# Nanobody substitutions against an Mrr domain

The site posed a problem of mixed chemistry: strand backbone available for hydrogen bonding lay beside hydrophobic side chains and charges of both signs. It belonged to a bacterial protein containing a type IV restriction endonuclease Mrr domain, and the binder was a nanobody. All structures and binding outcomes here were computed, not measured.

Target sequence: MTKAIPFYEKRIKSVLLQIGIAESTLLKTHDKVDSSTEFDLFFELDGKTYGIGAKRTLRERYKQFIKTAQMSAIDVMIEVTLGTDLTIEKANAIVNHGIYLFIADEIYHSNVDWQHMANIYSCKDLTLATLQALAKS

Starting nanobody: QVQLQESGGGLVQSGGSLRLSCAASRNLSNLFIMGWYRQAPGNQRELVASISSSGTTNYVDSVKGRFTISRDIAENTVYLQMNSLNPEDTAVYYCKGGWPSGGTLTFYWGKGTQVTVSS

The predicted pose of the binder on its target:
């Protein structure tokens, strides 16, 4: 087993720029009234809006991101995490609320359950093609 | 800074209709996200309907087929047409919109408009 590739907000931003998301369209978010509904990154691609939450571990913060997704008018909501504390219960909660979950490639391939669940992806699949496909679902 | 102002609320009989308007204070032809939310007494504020920059609409199940969100870009106004109203729709309705500024997408809220549906 090779080393896990850590996923931080800064690294996710770099990946997005690398795959071709324009830096001028890649925005942080701020809510004037309710900061609990903020997420880390926003961008547009092909007229669809994308929201990304990026945390190394989920802990209980995935519950807040679910609330953010439910309160959001974003076309595609994505959670990016390592997956080291991912359980079937957490995964089901996230994807059943319409959030796409990207986890570290090593973790993704360490458990067939992740590979058989809809809307769970390896971070190696964070590509323009995948992002475009998510907006068509 | 953007200001949002809702209007069109009021008292209506069950089965009736209302049209809410949300006027923005600035020309925001690049509005990324707009939504209508509601809050009944003792409840948390909930999303009711949304419209994205691409025009894609989304509705919560309890209002599907009865409510329609739309927008008029030229007038900087978003609408919520509410048909077949019932007492459970009674709430303060808020609009929320997201605009970019200086590398940040900032969400603004209106002050709210009361909708009361009598039985």
């Amino acid at each position: 087993m090779t080393k896990a590739i850590p996923f931080y907000e800064k690294r996710i931003k770099s990946v997005l720029l690398q795959i071709g998301i324009a830096e001028s369209t890649l925005l942080k978010t701020h809510d004037k009234v309710d900061s609990s509904t903020e997420f880390d990154l926003f961008f547009e691609l092909d007229g669809k809006t994308y929201g990304i939450g990026a945390k190394r571990t989920l802990r209980e913060r995935y519950k807040q991101f679910i609330k953010t997704a439910q309160m959001s008018a974003i076309d595609v909501m994505i959670e990016v995490t390592l997956g080291t504390d991912l359980t079937i219960e957490k995964a089901n909660a996230i994807v059943n609320h319409g959030i796409y979950l990207f986890i570290a490639d090593e973790i993704y391939h360490s458990n067939v359950d992740w590979q058989h669940m809809a809307n769970i992806y390896s971070c190696k699949d964070l590509t323009l093609a995948t992002l475009q496909a998510l907006a068509k679902s | 800074q953007v200001q949002l102002q809702e209007s069109g609320g009021g008292l209506v009989q069950s089965g009736g209709s209302l049209r809410l308007s949300c006027a923005a204070s600035r020309n925001l032809s690049n509005l990324f996200i707009m939504g209508w939310y509601r809050q009944a007494p003792g409840n948390q504020r909930e999303l009711v309907a949304s419209i994205s920059s691409s025009g894609t609409t989304n509705y919560v199940d309890s209002v599907k087929g009865r409510f329609t969100i739309s927008r008029d870009i030229a007038e900087n106004t978003v609408y919520l047409q509410m048909n077949s109203l019932n007492p459970e729709d009674t709430a303060v309705y808020y609009c929320k919109g997201g605009w970019p500024s200086g590398g940040t997408l900032t969400f603004y809220w209106g002050k709210g408009t009361q909708v009361t549906v009598s039985s």

Numbering ran sequentially along each chain rather than by an antibody scheme. Initially, the binder's CDR3 paired backbones with target Lys28, His30 and Lys32, while CDR1 and CDR2 lay near target Phe42, Glu44 and Ala73. Each variant was compared with its parent, the best design up to then.

## p.Ser53Arg

Logged p.Ser53Arg. Predicted affinity for the target: about the same. In CDR2, serine's hydrogen bond to target Glu44 became a salt bridge. The charges were complementary, but the cost of desolvating them and ordering a long side chain may have offset the gain. The parent was kept.

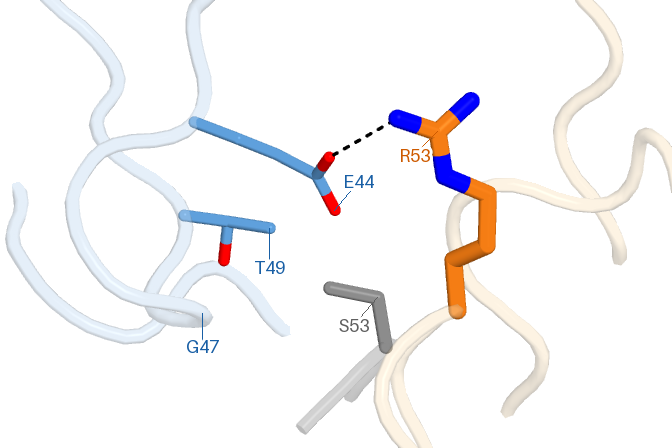
Close-up of p.Ser53Arg with target Glu44, Gly47 and Thr49, showing the old side chain in gray, the new in orange and target residues in blue. The close-ups each come from a single predicted structure, whose polar contacts are dashed; the text goes by what most predictions agree on, which may be fewer bonds.

## p.Ser52Gln/p.Leu105Trp/p.Tyr108Glu

According to the prediction, p.Ser52Gln/p.Leu105Trp/p.Tyr108Glu made the binder far worse at holding the target. No reliable complex emerged. Binder Ser52 had grazed target Asp75, Tyr108 had rested against target Lys32, and Leu105 had fitted against target Leu27, Thr29 and Phe42. Tryptophan may have been too bulky there, although no substitution was isolated. The parent stayed.

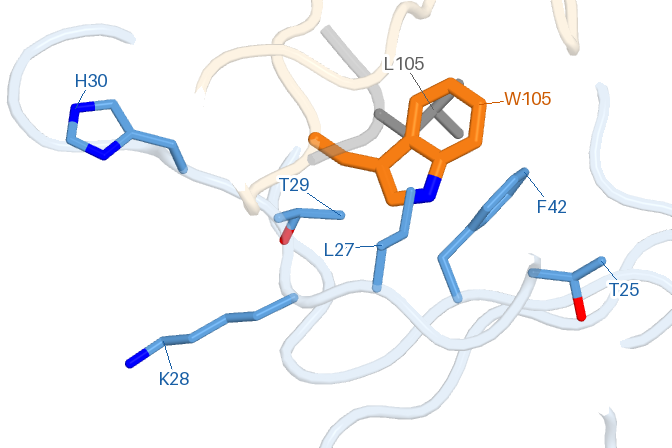
The p.Leu105Trp substitution with target Thr25, Leu27, Lys28, Thr29, His30 and Phe42.

## p.Gly103Glu

The p.Gly103Glu variant was predicted to leave the binder better able to bind. This CDR3 position kept its backbone hydrogen bond to target Lys28, while binder Thr106 lost contact with target Lys32. The contacts did not explain the gain, though replacing glycine may have steadied the loop. This became the parent.

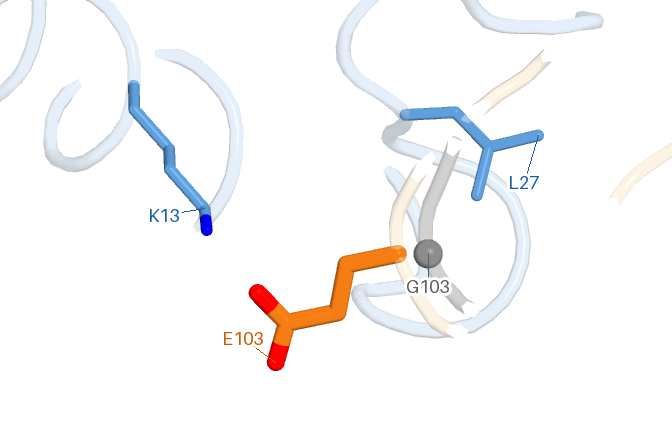
The p.Gly103Glu substitution with target Lys13 and Leu27.

## p.Phe32Met/p.Ser53Arg/p.Thr106Tyr

Logged p.Phe32Met/p.Ser53Arg/p.Thr106Tyr. Predicted affinity: improved. In CDR1, Met32 kept phenylalanine's contacts with target Phe42 and Glu44 but gave up Leu27. Binder Arg53 formed the salt bridge to target Glu44. In CDR3, Tyr106 lay against target His30, which threonine had scarcely reached, plausibly because a ring offers more surface. Arginine alone had made little difference earlier, and credit could not be divided. All three were carried forward.

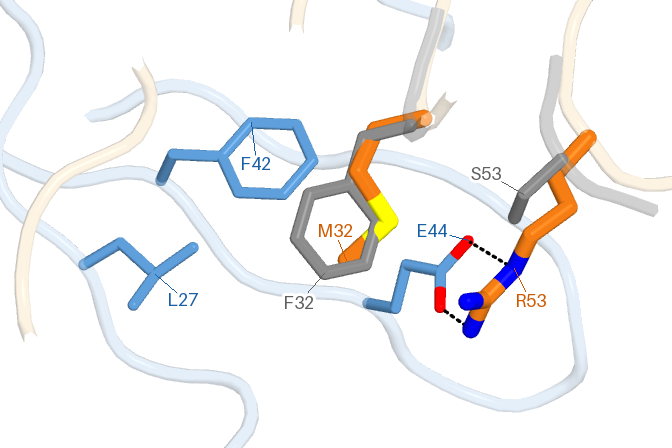
The p.Phe32Met and p.Ser53Arg substitutions with target Leu27, Phe42 and Glu44.

## p.Leu105Phe

In the model, p.Leu105Phe made the binder far worse at holding the target. Phenylalanine kept leucine's backbone bonds to target Lys28 and His30 and its contacts with Leu27 and Phe42. It also touched target Thr29, but binder Thr104 lost that contact. The rigid ring perhaps fitted less well, though the contacts hardly explained so large a drop. Leucine was retained.

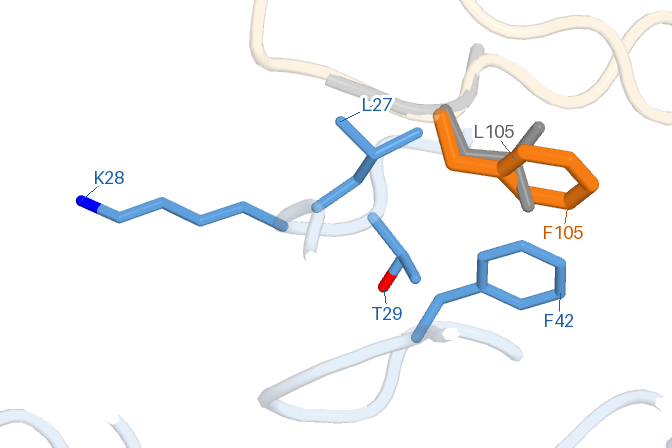
The p.Leu105Phe substitution with target Leu27, Lys28, Thr29 and Phe42.

## p.Ser52Thr/p.Tyr108Leu

The p.Ser52Thr/p.Tyr108Leu variant was expected to bind better. Binder Ser52 had only brushed target Gly47, whereas threonine, with a methyl beside its hydroxyl, nestled against target Ile74 and Asp75 and hydrogen-bonded to the latter. Neither residue at binder position 108 made a lasting contact.

Nearby, binder Met34, Arg53 and Ser54 gained contacts with target Ala73, Glu44 and Lys48, respectively. Binder Met32 lost target Glu44, and Ile33 lost target Ala73 and Ile74. Threonine seemed the likelier contributor but was not tested alone. Both substitutions entered the parent.

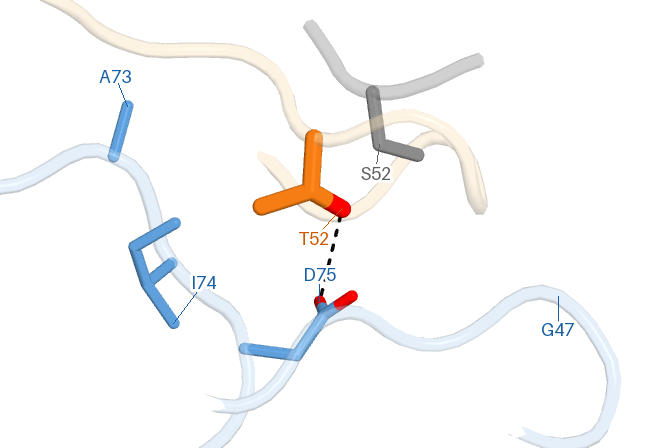
The p.Ser52Thr substitution with target Gly47, Ala73, Ile74 and Asp75.

## p.Thr52Phe

Logged p.Thr52Phe. Predicted affinity: much worse. The ring met target Thr49 instead of Ile74 and Asp75. Threonine's hydrogen bond to target Asp75 vanished, as did one from binder Ser54, suggesting that this carboxylate was better served by small hydroxyl side chains. Threonine stayed.

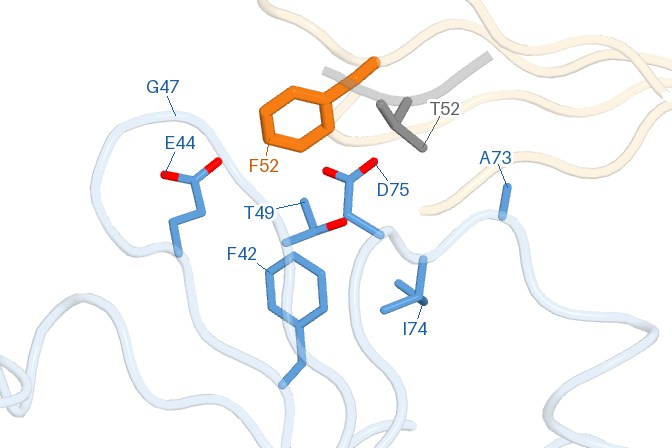
The p.Thr52Phe substitution with target Phe42, Glu44, Gly47, Thr49, Ala73, Ile74 and Asp75.

## p.Gly102Ile/p.Thr104Lys

By prediction, p.Gly102Ile/p.Thr104Lys left the binder with a far weaker hold. Binder Gly102 had grazed target Leu27, and isoleucine found no consistent partner. Lys104 gave up threonine's contact with target Thr29 and only skimmed Leu27, Lys28 and His30. Lost packing or a loop strained without its glycine could have been responsible. Neither was adopted.

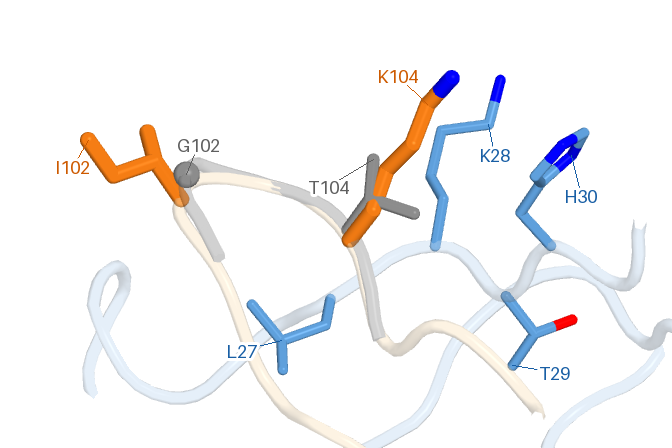
The p.Gly102Ile and p.Thr104Lys substitutions with target Leu27, Lys28, Thr29 and His30.

## p.Glu103Leu/p.Tyr106Val

The p.Glu103Leu/p.Tyr106Val variant was modelled as less able to bind. Binder Leu103 preserved the backbone bond to target Lys28, but Val106 hardly reached target His30. Losing the ring was a plausible cause, although the lost charge could also have mattered. The parent was unchanged.

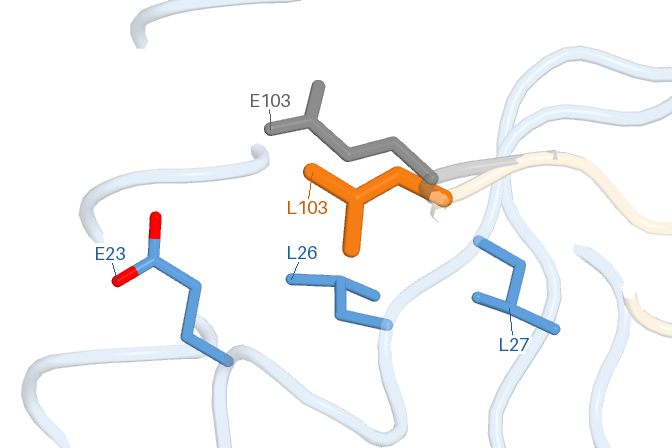
The p.Glu103Leu substitution with target Glu23, Leu26 and Leu27.

## p.Ser54Arg/p.Pro100Thr

Logged p.Ser54Arg/p.Pro100Thr. Predicted affinity: much worse. The complex could not be placed reliably. Binder Ser54 had hydrogen-bonded to target Asp75 while touching Lys48, so arginine would have brought bulk and like charge beside that lysine. Binder Pro100 had little contact with target Leu27 but may have shaped CDR3. Both substitutions were dropped.

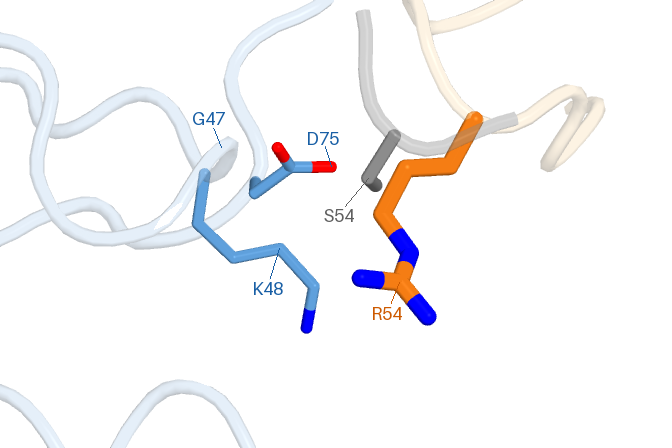
The p.Ser54Arg substitution with target Gly47, Lys48 and Asp75.

## p.Arg53Ser/p.Tyr106Thr

According to the prediction, p.Arg53Ser/p.Tyr106Thr made the binder far worse at holding the target. These reversions reduced the salt bridge and packing at target Glu44 to a hydrogen bond, and left target His30 nearly uncovered. Binder Thr52 shifted from target Asp75 to Thr49, and Met34 lost target Ala73. New contacts from binder Met32 to target Glu44 and binder Leu47 to target Ala73 evidently did not compensate. Arginine, tyrosine or both thus mattered in this parent, and both stayed.

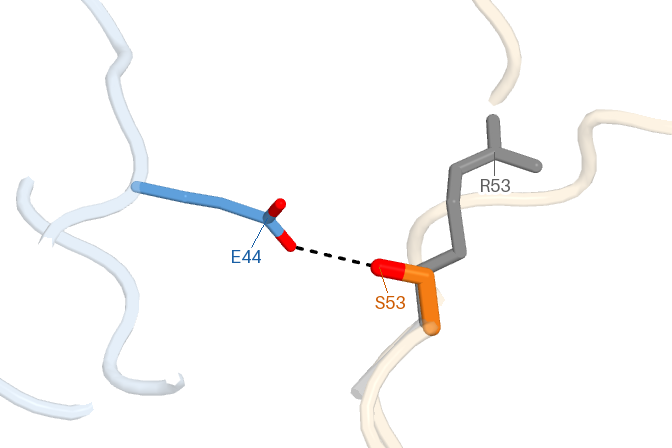
The p.Arg53Ser substitution with target Glu44, the old binder laid onto the new pose.

## p.Thr52Arg/p.Glu103Gly/p.Thr104Ala

The p.Thr52Arg/p.Glu103Gly/p.Thr104Ala variant was predicted to be far less able to bind. Its placement was uncertain. The substitutions removed the threonines touching target Ile74, Asp75 and Thr29, and undid the earlier gain at binder position 103. Arginine might have paired with target Asp75 but was perhaps too long. The parent stood.

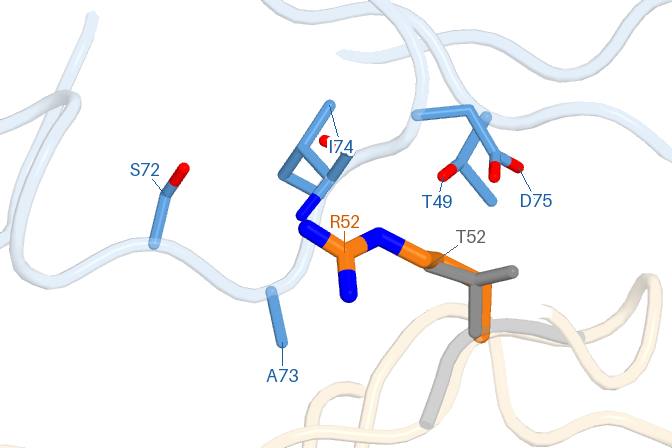
The p.Thr52Arg substitution with target Thr49, Ser72, Ala73, Ile74 and Asp75, the variant laid onto the earlier design's pose.

## p.Leu105Ser

Logged p.Leu105Ser. Predicted affinity: much worse. No dependable arrangement was found. Serine could in principle make the same backbone bonds, but could not cover target Leu27, Thr29 and Phe42. Together with the phenylalanine result, this suggested a need for both hydrophobicity and the appropriate shape. Leucine remained.

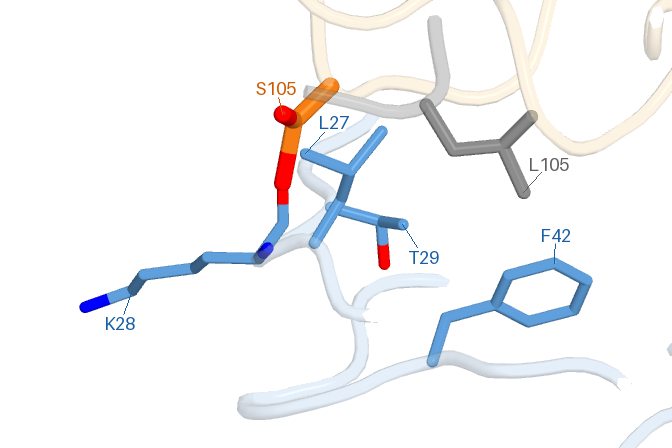
The p.Leu105Ser substitution with target Leu27, Lys28, Thr29 and Phe42.

## p.Arg53Lys/p.Ser54Asn/p.Lys96Val

In the model, p.Arg53Lys/p.Ser54Asn/p.Lys96Val greatly weakened the binder's hold. The docking geometry was unresolved. Lysine kept the charge facing target Glu44 but lacked arginine's broad guanidinium, and asparagine replaced the hydroxyl bonded to target Asp75. Binder Lys96, originally paired with target Asp31, by now only brushed Thr37 and Met71. The effects were inseparable, and none was carried forward.

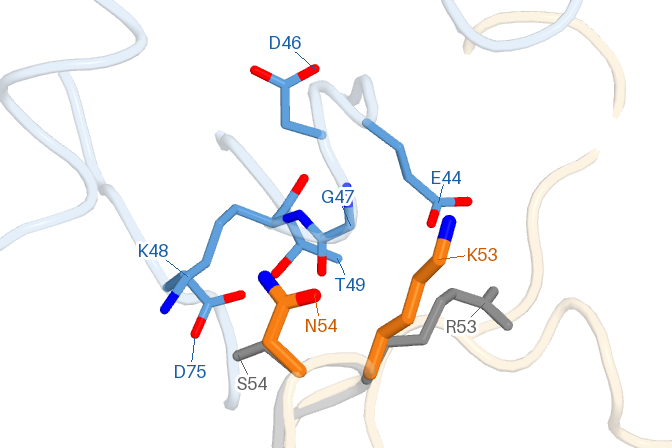
The p.Arg53Lys and p.Ser54Asn substitutions with target Glu44, Asp46, Gly47, Lys48, Thr49 and Asp75, the variant laid onto the earlier design's pose.

## p.Ser50Thr/p.Ser54Tyr

The p.Ser50Thr/p.Ser54Tyr variant was expected to bind far less well. In CDR2, Thr50 kept serine's contact with target Ala73. Tyr54 left target Lys48 and Asp75 to lie against Gly47 and Glu44, hydrogen-bonding to the latter. Binder Thr52 lost target Asp75, and Arg53 lost its packing against target Glu44. The ring may have disrupted its neighbours. The parent was kept.

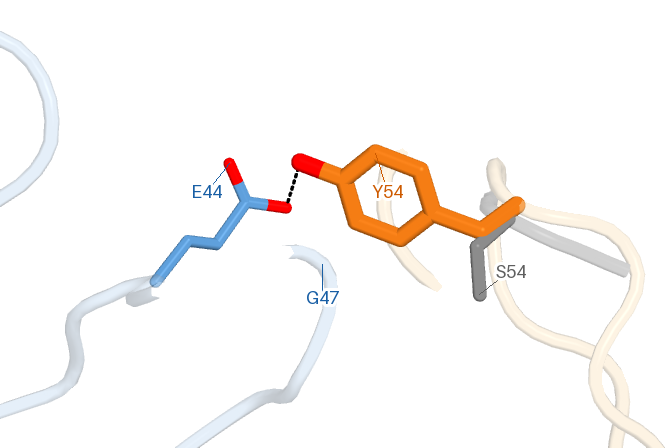
The p.Ser54Tyr substitution with target Glu44 and Gly47, the old binder laid onto the new pose.

## What the predictions favored

The best design carried p.Phe32Met/p.Ser52Thr/p.Ser53Arg/p.Gly103Glu/p.Thr106Tyr/p.Tyr108Leu. It had a confidently modelled interface and was predicted to bind far better than the start.

Final nanobody: QVQLQESGGGLVQSGGSLRLSCAASRNLSNLMIMGWYRQAPGNQRELVASITRSGTTNYVDSVKGRFTISRDIAENTVYLQMNSLNPEDTAVYYCKGGWPSGETLYFLWGKGTQVTVSS

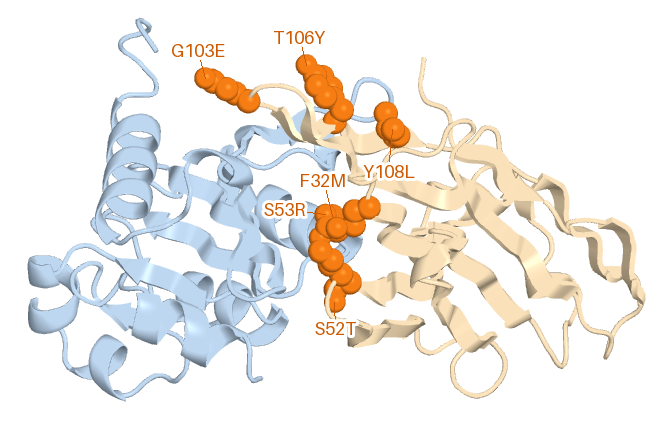
The final complex, with the target pale blue, the binder pale orange and side chains differing from the start as orange spheres.

The predictions favored a CDR3 paired with the backbone of target Lys28 and His30, with a medium-sized aliphatic side chain, Leu105, against target Leu27, Thr29 and Phe42. Glutamate beat glycine at binder position 103. With less certainty, Thr104 suited target Thr29 and aromatic Tyr106 suited target His30.

In CDR2, the favored arrangement was two small hydroxyl residues, Thr52 and Ser54, bonded to target Asp75, with Arg53 facing target Glu44. Binder Phe107, against target Thr29, Asp31 and Phe39, and framework Tyr37 and Trp109, hydrogen-bonded to target Met71 and Asp31 respectively, also supported the interface but were never varied.

The predictions argued against an aromatic or small polar residue at binder position 105 and a large ring at 52. Bulk at 54 also looked unfavorable, although it was only tried alongside other substitutions.